# Sequence changes in a nanobody against a cyanobacterial C-terminal peptidase domain

The target was a peptidase C-terminal archaeal/bacterial domain-containing protein from Cyanophyceae.

Target sequence: MKAYARIVGVALGTAFLLGGGLSQVANAETLLSTEGTLEQGDQVLPSDSSLYDEYTIEGMSGQTIVVTMSSEEFVPYLAVLDPENPDAFVLGEGGNATMQTYELTVTLPRSGSYLVIANGFDSTQMGDYTLEVVSEE

Starting nanobody, numbered sequentially along the chain: QVQLVESGGALVQPGGSLRLSCAASGFTGRFIIFRWYRQAPGKEREWVAGMLSVGDITSYEDSVKGRFTISRDDARNTVYLQMNSLKPEDTAVYYCNVQNGDDYWGQGTQVTVSS

Computed backbone of the complex, before any changes:
């Protein structure tokens, strides 16, 4: 079952001051913030039968995004895919077998839609998770 | 080891249909791109159709849109190309291609559309 992605409202750039020196304004925008569940009956990857959910985000050429997946129940695995570029389809992927939170940073090569894959590290991974995609500029 | 075996190529009449198969096994990695290419005599190999191992994302070269369908049977590790409304210009050797970081190619299967 495909998870429904929710587009969280645009967070405008925020100015903040850091004591003791020169400060740069950090601008971040939440592109996706959702909760999901990997459960029996979801789609599986053919390679290892691991469960996954897929989400679509809209991005801009040159934009750097940070994807964070966390679960108290299982070990996550993440990917960001560019379905419009069959020669360089995977922009980034990863996980850590001993960690229940994983963070992936990628730079988007074009403006348009991308897939974010919320995956289990292996076929035994099931349960609730959170997924957040934030832009960095 | 990666193995790609195409089958199903044949001689068919214009307007006919044909289904190509590609038995694809032995590749590693989580996110796989499956493609069909074709090469007509004296021409360069051209992309025909592709699909991702995740989601229902497929794409097609303009001249085959609406006539060809790429699909996959996960249980059989097989990728298909359903070709309908075949035209003489579809005559070519059709190649299965799998990308998982590296490119892998099958041997090809001949499709001939002729009256």
């Amino acid at each position: 079952m495909k998870a429904y992605a929710r587009i969280v409202g645009v967070a405008l750039g925020t100015a903040f001051l850091l004591g003791g020196g020169l400060s740069q304004v950090a601008n971040a925008e939440t592109l996706l913030s959702t909760e999901g569940t990997l459960e029996q009956g979801d789609q599986v990857l053919p390679s290892d039968s691991s469960l996954y959910d897929e989400y679509t985000i809209e991005g801009m050429s040159g934009q750097t995004i940070v994807v964070t997946m966390s679960s108290e129940e299982f070990v996550p695995y993440l990917a960001v895919l560019d379905p419009e570029n069959p020669d360089a389809f995977v922009l980034g992927e990863g996980g850590n077998a001993t960690m229940q939170t994983y963070e992936l940073t990628v730079t988007l090569p074009r403006s348009g839609s991308y897939l974010v894959i919320a995956n289990g590290f292996d076929s035994t991974q099931m349960g609730d998770y959170t997924l957040e995609v934030v832009s960095e500029e | 080891q990666v193995q790609l075996v195409e089958s199903g190529g044949a001689l068919v009449q214009p307007g006919g249909s044909l289904r190509l198969s590609c038995a694809a096994s032995g590749f590693t990695g989580r996110f796989i791109i499956f493609r069909w290419y074709r090469q007509a005599p004296g021409k360069e190999r051209e992309w025909v159709a592709g699909m991702l191992s995740v989601g229902d994302i497929t794409s097609y070269e303009d001249s085959v849109k609406g006539r060809f369908t790429i699909s996959r049977d996960d249980a059989r590790n097989t990728v298909y190309l359903q070709m309908n409304s075949l035209k003489p210009e579809d005559t070519a050797v059709y190649y299965c291609n799998v990308q998982n970081g590296d490119d892998y190619w099958g041997q090809g299967t001949q499709v001939t559309v002729s009256s």

All structures and binding outcomes described here were computed by models; none was measured in an experiment.

## Trial 1: L52Y

The predicted consequence of L52Y was preserved binding, and the parent sequence was left unchanged. Residue 52 lies in CDR2, where the parent's Leu52 rested against Pro83 and Phe89 of the target. Tyr52 kept both contacts and added a side-chain hydrogen bond to the backbone of Pro83. The extra polar contact apparently brought little net benefit by itself.

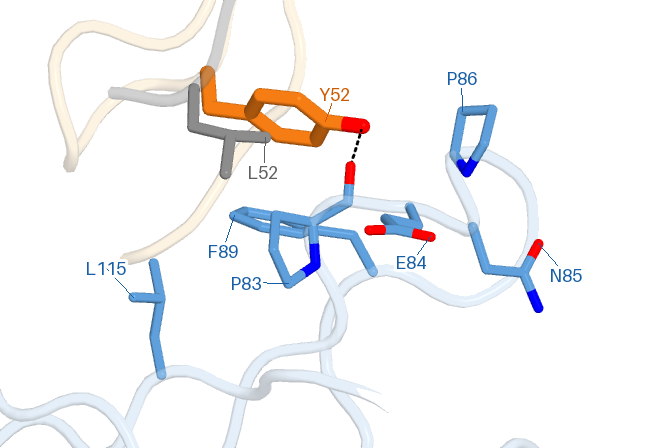
Close-up of L52Y, with the old side chain in gray, the new one in orange and target residues Pro83, Glu84, Asn85, Pro86, Phe89 and Leu115 in blue. Only one of the repeated predictions is pictured each time, with dashes for its possible hydrogen bonds; a bond that most other predictions lack is treated as absent in the text.

## Trial 2: R30W/G55L

The sequence containing R30W/G55L was predicted to bind the target far more loosely, and it was not carried forward. In the parent sequence, Arg30 of CDR1 formed a salt bridge with target Asp48, hydrogen bonds to Asn119 and to the backbone of Gly120 and Phe121, and contacts with Leu45 and Tyr77. Gly55 of CDR2 made a backbone hydrogen bond to target Tyr52. The model gave no reliable placement for the double mutant, so its new contacts cannot be described. Tryptophan carries no charge to pair with Asp48, which may have contributed, but the two swaps were not separated.

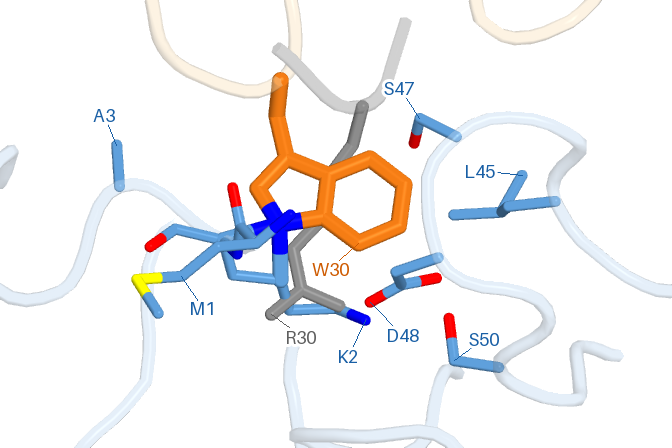
Close-up of R30W, with target residues Met1, Lys2, Ala3, Leu45, Ser47, Asp48 and Ser50.

## Trial 3: F31Y/V54L

F31Y/V54L made predicted binding weaker, and the parent sequence was retained. Phe31, in CDR1, had been surrounded by target Leu45, Ala79, Leu81, Phe89, Glu93 and Ile117. Tyr31 gained contact with Tyr77 and a hydrogen bond to Asn119, but lost Leu81 and Phe89. In CDR2, Leu54 kept Val54's contact with target Tyr52 and added Leu45. A plausible reason for the loss is that tyrosine's polar hydroxyl suited these largely apolar surroundings less well, although V54L may also have played a part.

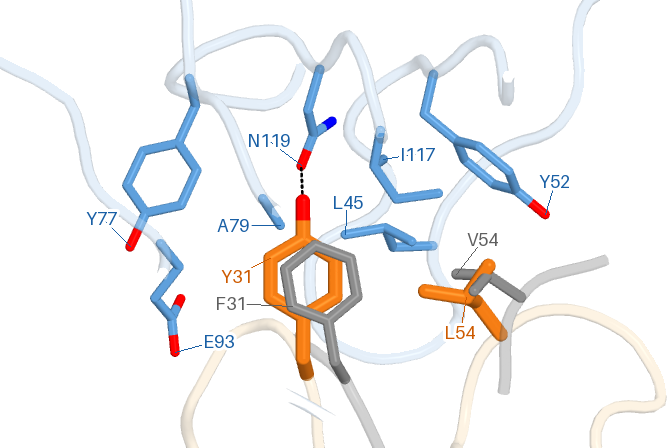
Close-up of F31Y/V54L, with target residues Leu45, Tyr52, Tyr77, Ala79, Glu93, Ile117 and Asn119.

## Trial 4: L52Y/I57F

The predicted consequence of L52Y/I57F was strengthened binding, and this double mutant became the parent sequence. Tyr52 again bonded to the backbone of Pro83 and touched Pro83 and Phe89, now reaching Pro86 as well. Residue 57, also in CDR2, had met only Leu115 as isoleucine; as phenylalanine it met both Pro83 and Leu115. Arg35 of the binder lost its contacts with Pro86. Because L52Y alone had been neutral, the gain probably depended on the larger, aromatic Phe57, either by itself or in partnership with Tyr52. I57F was not tested alone.

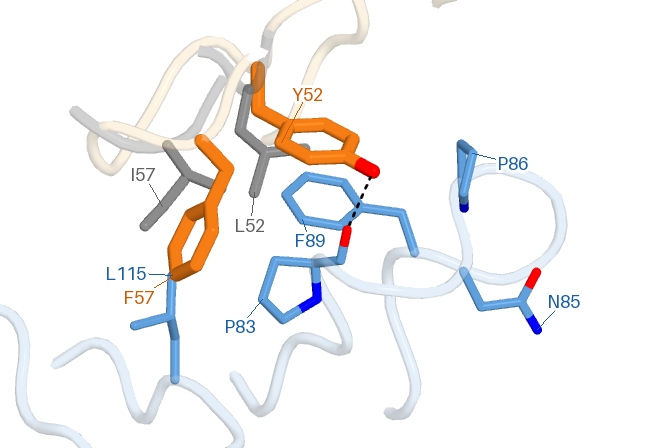
Close-up of L52Y/I57F, with target residues Pro83, Asn85, Pro86, Phe89 and Leu115.

## Trial 5: R30Q/F57Y

The sequence containing R30Q/F57Y was predicted to bind the target far more loosely, so the parent sequence stood. Gln30 still lay against target Leu45 and Tyr77, but the salt bridge with Asp48 and the hydrogen bonds made by Arg30 were gone. Tyr57 kept the contacts of Phe57 with Pro83 and Leu115. Elsewhere, Phe31 lost Phe89, and Gly55 lost a backbone hydrogen bond to target Glu54. The missing positive charge opposite Asp48 is the likeliest reason, though F57Y cannot be excluded.

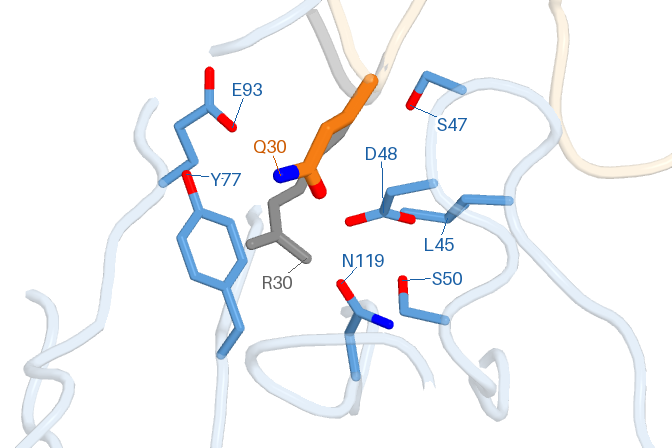
Close-up of R30Q, with target residues Leu45, Ser47, Asp48, Ser50, Tyr77, Glu93 and Asn119.

## Trial 6: F31I/Y52V

F31I/Y52V made predicted binding much weaker, and the swaps were dropped. In the parent sequence, Phe31 contacted target Leu45, Ala79, Leu81, Phe89, Val90, Glu93 and Ile117, while Tyr52 engaged Pro83, Pro86 and Phe89. No trustworthy pose was obtained for the mutant. Both replacements were smaller and lacked an aromatic ring, which may have left too little contact surface; the trial does not show which mattered more.

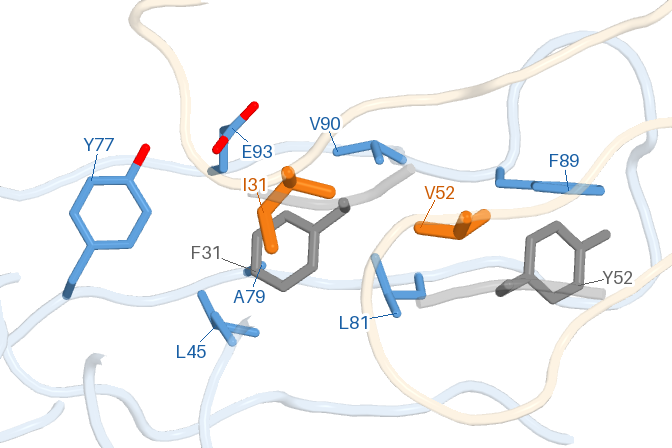
Close-up of F31I/Y52V, with target residues Leu45, Tyr77, Ala79, Leu81, Phe89, Val90 and Glu93.

## Trial 7: G55D

The predicted consequence of G55D was severely weakened binding, and the parent sequence was kept. Gly55 had made a backbone hydrogen bond to target Glu54. Asp55 lost it and had only marginal contact with target Gln43 and Tyr52, while Phe31 lost Phe89. This swap was tested alone, so the loss belongs to it. Placing a negative charge near acidic Glu54 was probably unfavorable.

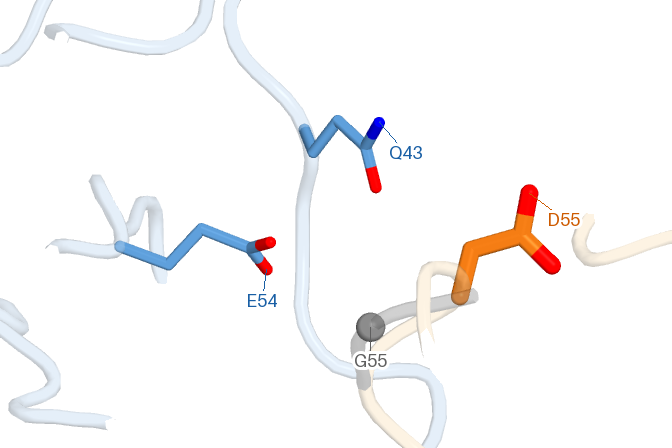
Close-up of G55D, with target residues Gln43 and Glu54.

## Trial 8: F31R/S53L

The sequence containing F31R/S53L was predicted to bind the target far more loosely, and it was rejected. The binder adopted a different pose. Arg31 formed a salt bridge with target Asp48, hydrogen bonds to Ser50, Asn119 and the backbone of Gly120 and Phe121, and contacts with Tyr77 and Phe121. Ser53 of CDR2 had touched Pro46; Leu53 instead met Ala79, Val90 and Glu93, and made a backbone hydrogen bond to Glu93. The new polar contacts evidently did not compensate, perhaps because Phe31's aromatic, apolar contacts were lost. The swaps' effects remain entangled.

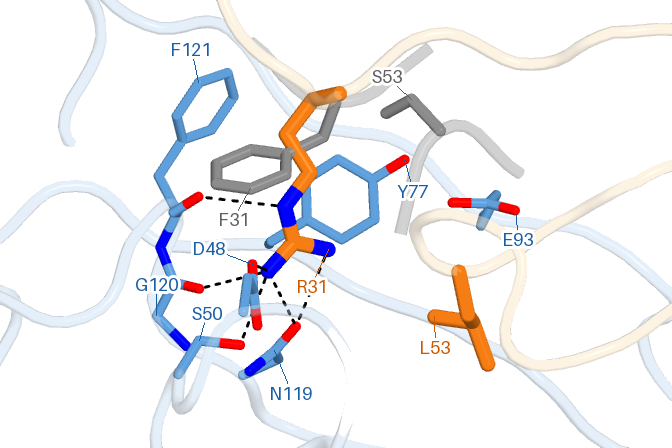
Close-up of F31R/S53L, with the old binder laid onto the new pose and target residues Asp48, Ser50, Tyr77, Glu93, Asn119, Gly120 and Phe121.

## Trial 9: I33V

I33V made predicted binding stronger, and it was added to the parent sequence. Val33, in CDR1, kept the contacts of Ile33 with target Pro86 and Phe89. Around it, Arg35 regained a hydrogen bond to the backbone of Pro86 and paired with Asp87, and framework Asp74 touched Pro46. Some contacts of Phe27, Phe31 and Gly55 were lost. The slightly smaller side chain may have allowed Arg35 a better position.

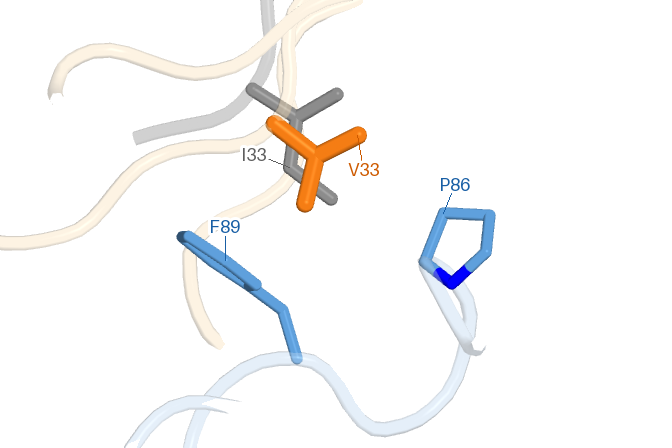
Close-up of I33V, with target residues Pro86 and Phe89.

## Trial 10: Y52W

The predicted consequence of Y52W was severely weakened binding, and Tyr52 was retained. Trp52 still met target Pro83 and Phe89, but lost contact with Pro86 and the hydrogen bond to the backbone of Pro83. Arg35 gained contact with Pro86. Tryptophan's greater bulk may have fitted poorly here, although the modest change in contacts does not fully explain so large a loss.

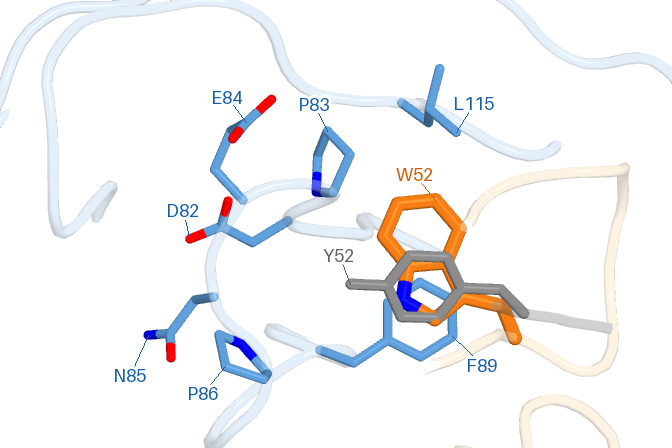
Close-up of Y52W, with target residues Asp82, Pro83, Glu84, Asn85, Pro86, Phe89 and Leu115.

## Trial 11: R30K/Y52L

The sequence containing R30K/Y52L was predicted to bind the target far more loosely, and the parent sequence was unchanged. Lys30 preserved the salt bridge with Asp48 and the side-chain hydrogen bonds to Ser50, Asn119 and the backbone of Gly120 and Phe121. Leu52, however, lost Pro83 and Pro86, meeting Leu81 and Phe89 instead. The pose shifted: Val33 lost Pro86, and Arg35 lost its salt bridge with Asp87. Since the charge at position 30 survived, the loss of Tyr52's contacts is a reasonable suspect, but not an isolated one.

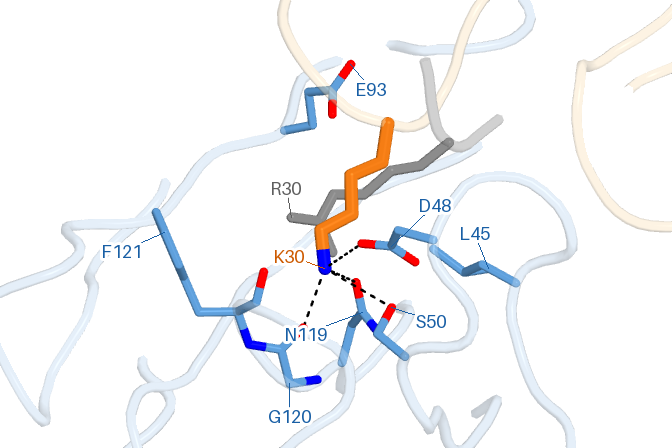
Close-up of R30K, with target residues Leu45, Asp48, Ser50, Glu93, Asn119, Gly120 and Phe121.

## Trial 12: T58I/N100H

T58I/N100H made predicted binding much weaker, and neither swap was adopted. Thr58 in CDR2 and Asn100 in CDR3 had no lasting contact with the target. Ile58 gained none, His100 only grazed Glu93, and neighboring Gln99 met Asp87. These contacts do not explain the large loss.

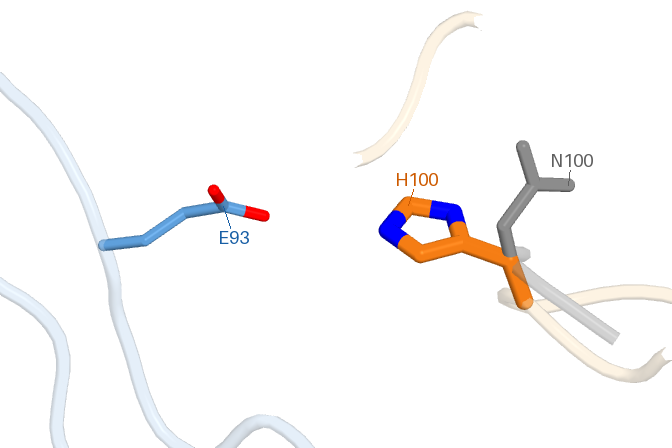
Close-up of N100H, with target residue Glu93.

## Trial 13: F34L/N100H

The predicted consequence of F34L/N100H was preserved binding, and the parent sequence stayed as it was. Residue 34, in CDR1, had no steady target contact as either phenylalanine or leucine. His100 again approached Glu93 only loosely, and Arg35 lost its hydrogen bond to the backbone of Pro86. Tolerance of N100H here suggests that T58I caused more of the previous loss, though T58I was never tested alone.

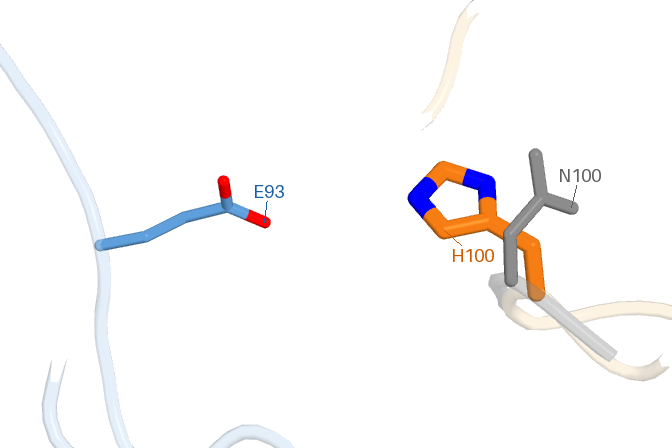
Close-up of N100H in the F34L/N100H sequence, with target residue Glu93.

## Trial 14: T28P/F34L

The sequence containing T28P/F34L was predicted to bind the target more tightly, and it became the parent sequence. Neither CDR1 position touched the target steadily before or after the swaps. Phe27 gained contact with target Pro46, while Arg35 lost its hydrogen bond to the backbone of Pro86. Proline restricts backbone motion and may have steadied the loop. F34L had been tolerated beside N100H, which points toward T28P without isolating it.

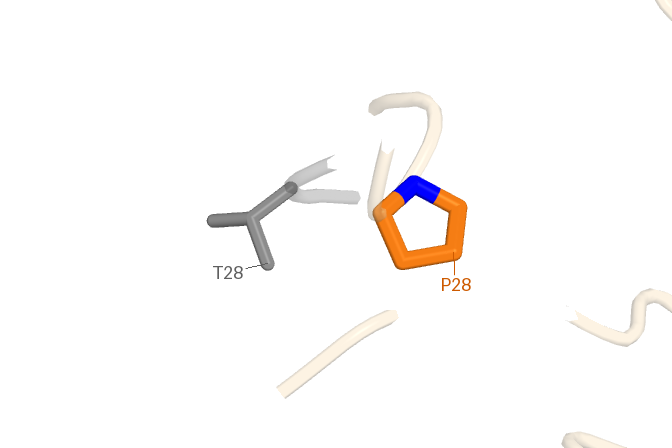
Close-up of T28P, with no target residue near enough to be drawn.

## Trial 15: G55Y/F57P

G55Y/F57P made predicted binding much weaker, and the parent sequence was retained. Tyr55 took up contacts with target Pro83 and Leu115, the residues Phe57 had covered, while Pro57 had no steady contact. Phe27 lost Pro46, and Gln99 gained Asp87. Tyr55 evidently did not replace Phe57 successfully, perhaps because its bulk was poorly accommodated at the glycine position.

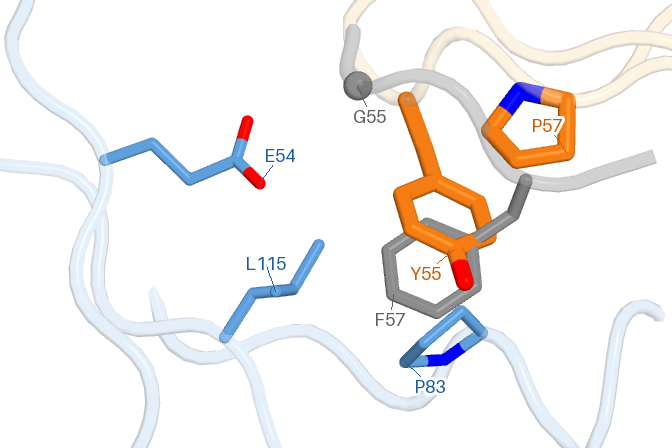
Close-up of G55Y/F57P, with target residues Glu54, Pro83 and Leu115.

## The final sequence

The best sequence overall was the one from the T28P/F34L trial, which also carried L52Y, I57F and I33V. It was predicted to bind far better than the starting nanobody, with a confidently modelled interface.

Final nanobody: QVQLVESGGALVQPGGSLRLSCAASGFPGRFIVLRWYRQAPGKEREWVAGMYSVGDFTSYEDSVKGRFTISRDDARNTVYLQMNSLKPEDTAVYYCNVQNGDDYWGQGTQVTVSS

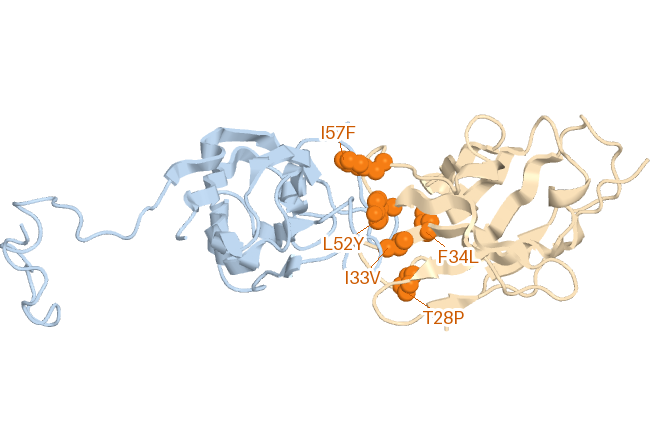
The whole final complex, with the target in pale blue, the binder in pale orange and the side chains that differ from the start as orange spheres.

## What this target favors in a binder

The predictions favored arginine at position 30, where it pairs with target Asp48 and hydrogen-bonds around Asn119 to Phe121. Tryptophan, glutamine and lysine all accompanied large losses, but always beside another swap. Phenylalanine was favored at position 31, among Leu45, Ala79, Leu81, Phe89 and Ile117; tyrosine, isoleucine and arginine all accompanied losses, again in combinations.

Along Pro83, Pro86 and Phe89, the predictions favored Val33 and Tyr52. Tyrosine at 52 gave no gain alone, but helped or was tolerated beside Phe57, and replacing it with tryptophan was costly. Phe57 appeared to suit Pro83 and Leu115, whereas proline there lost both contacts.

Glycine was favored at position 55: aspartate failed alone, and leucine and tyrosine failed in combinations. Residues without direct contact also deserve care, since T58I accompanied a large loss and T28P a gain. Overall, the predictions favor keeping the charge at 30, the aromatic rings at 31, 52 and 57, and the small residue at 55.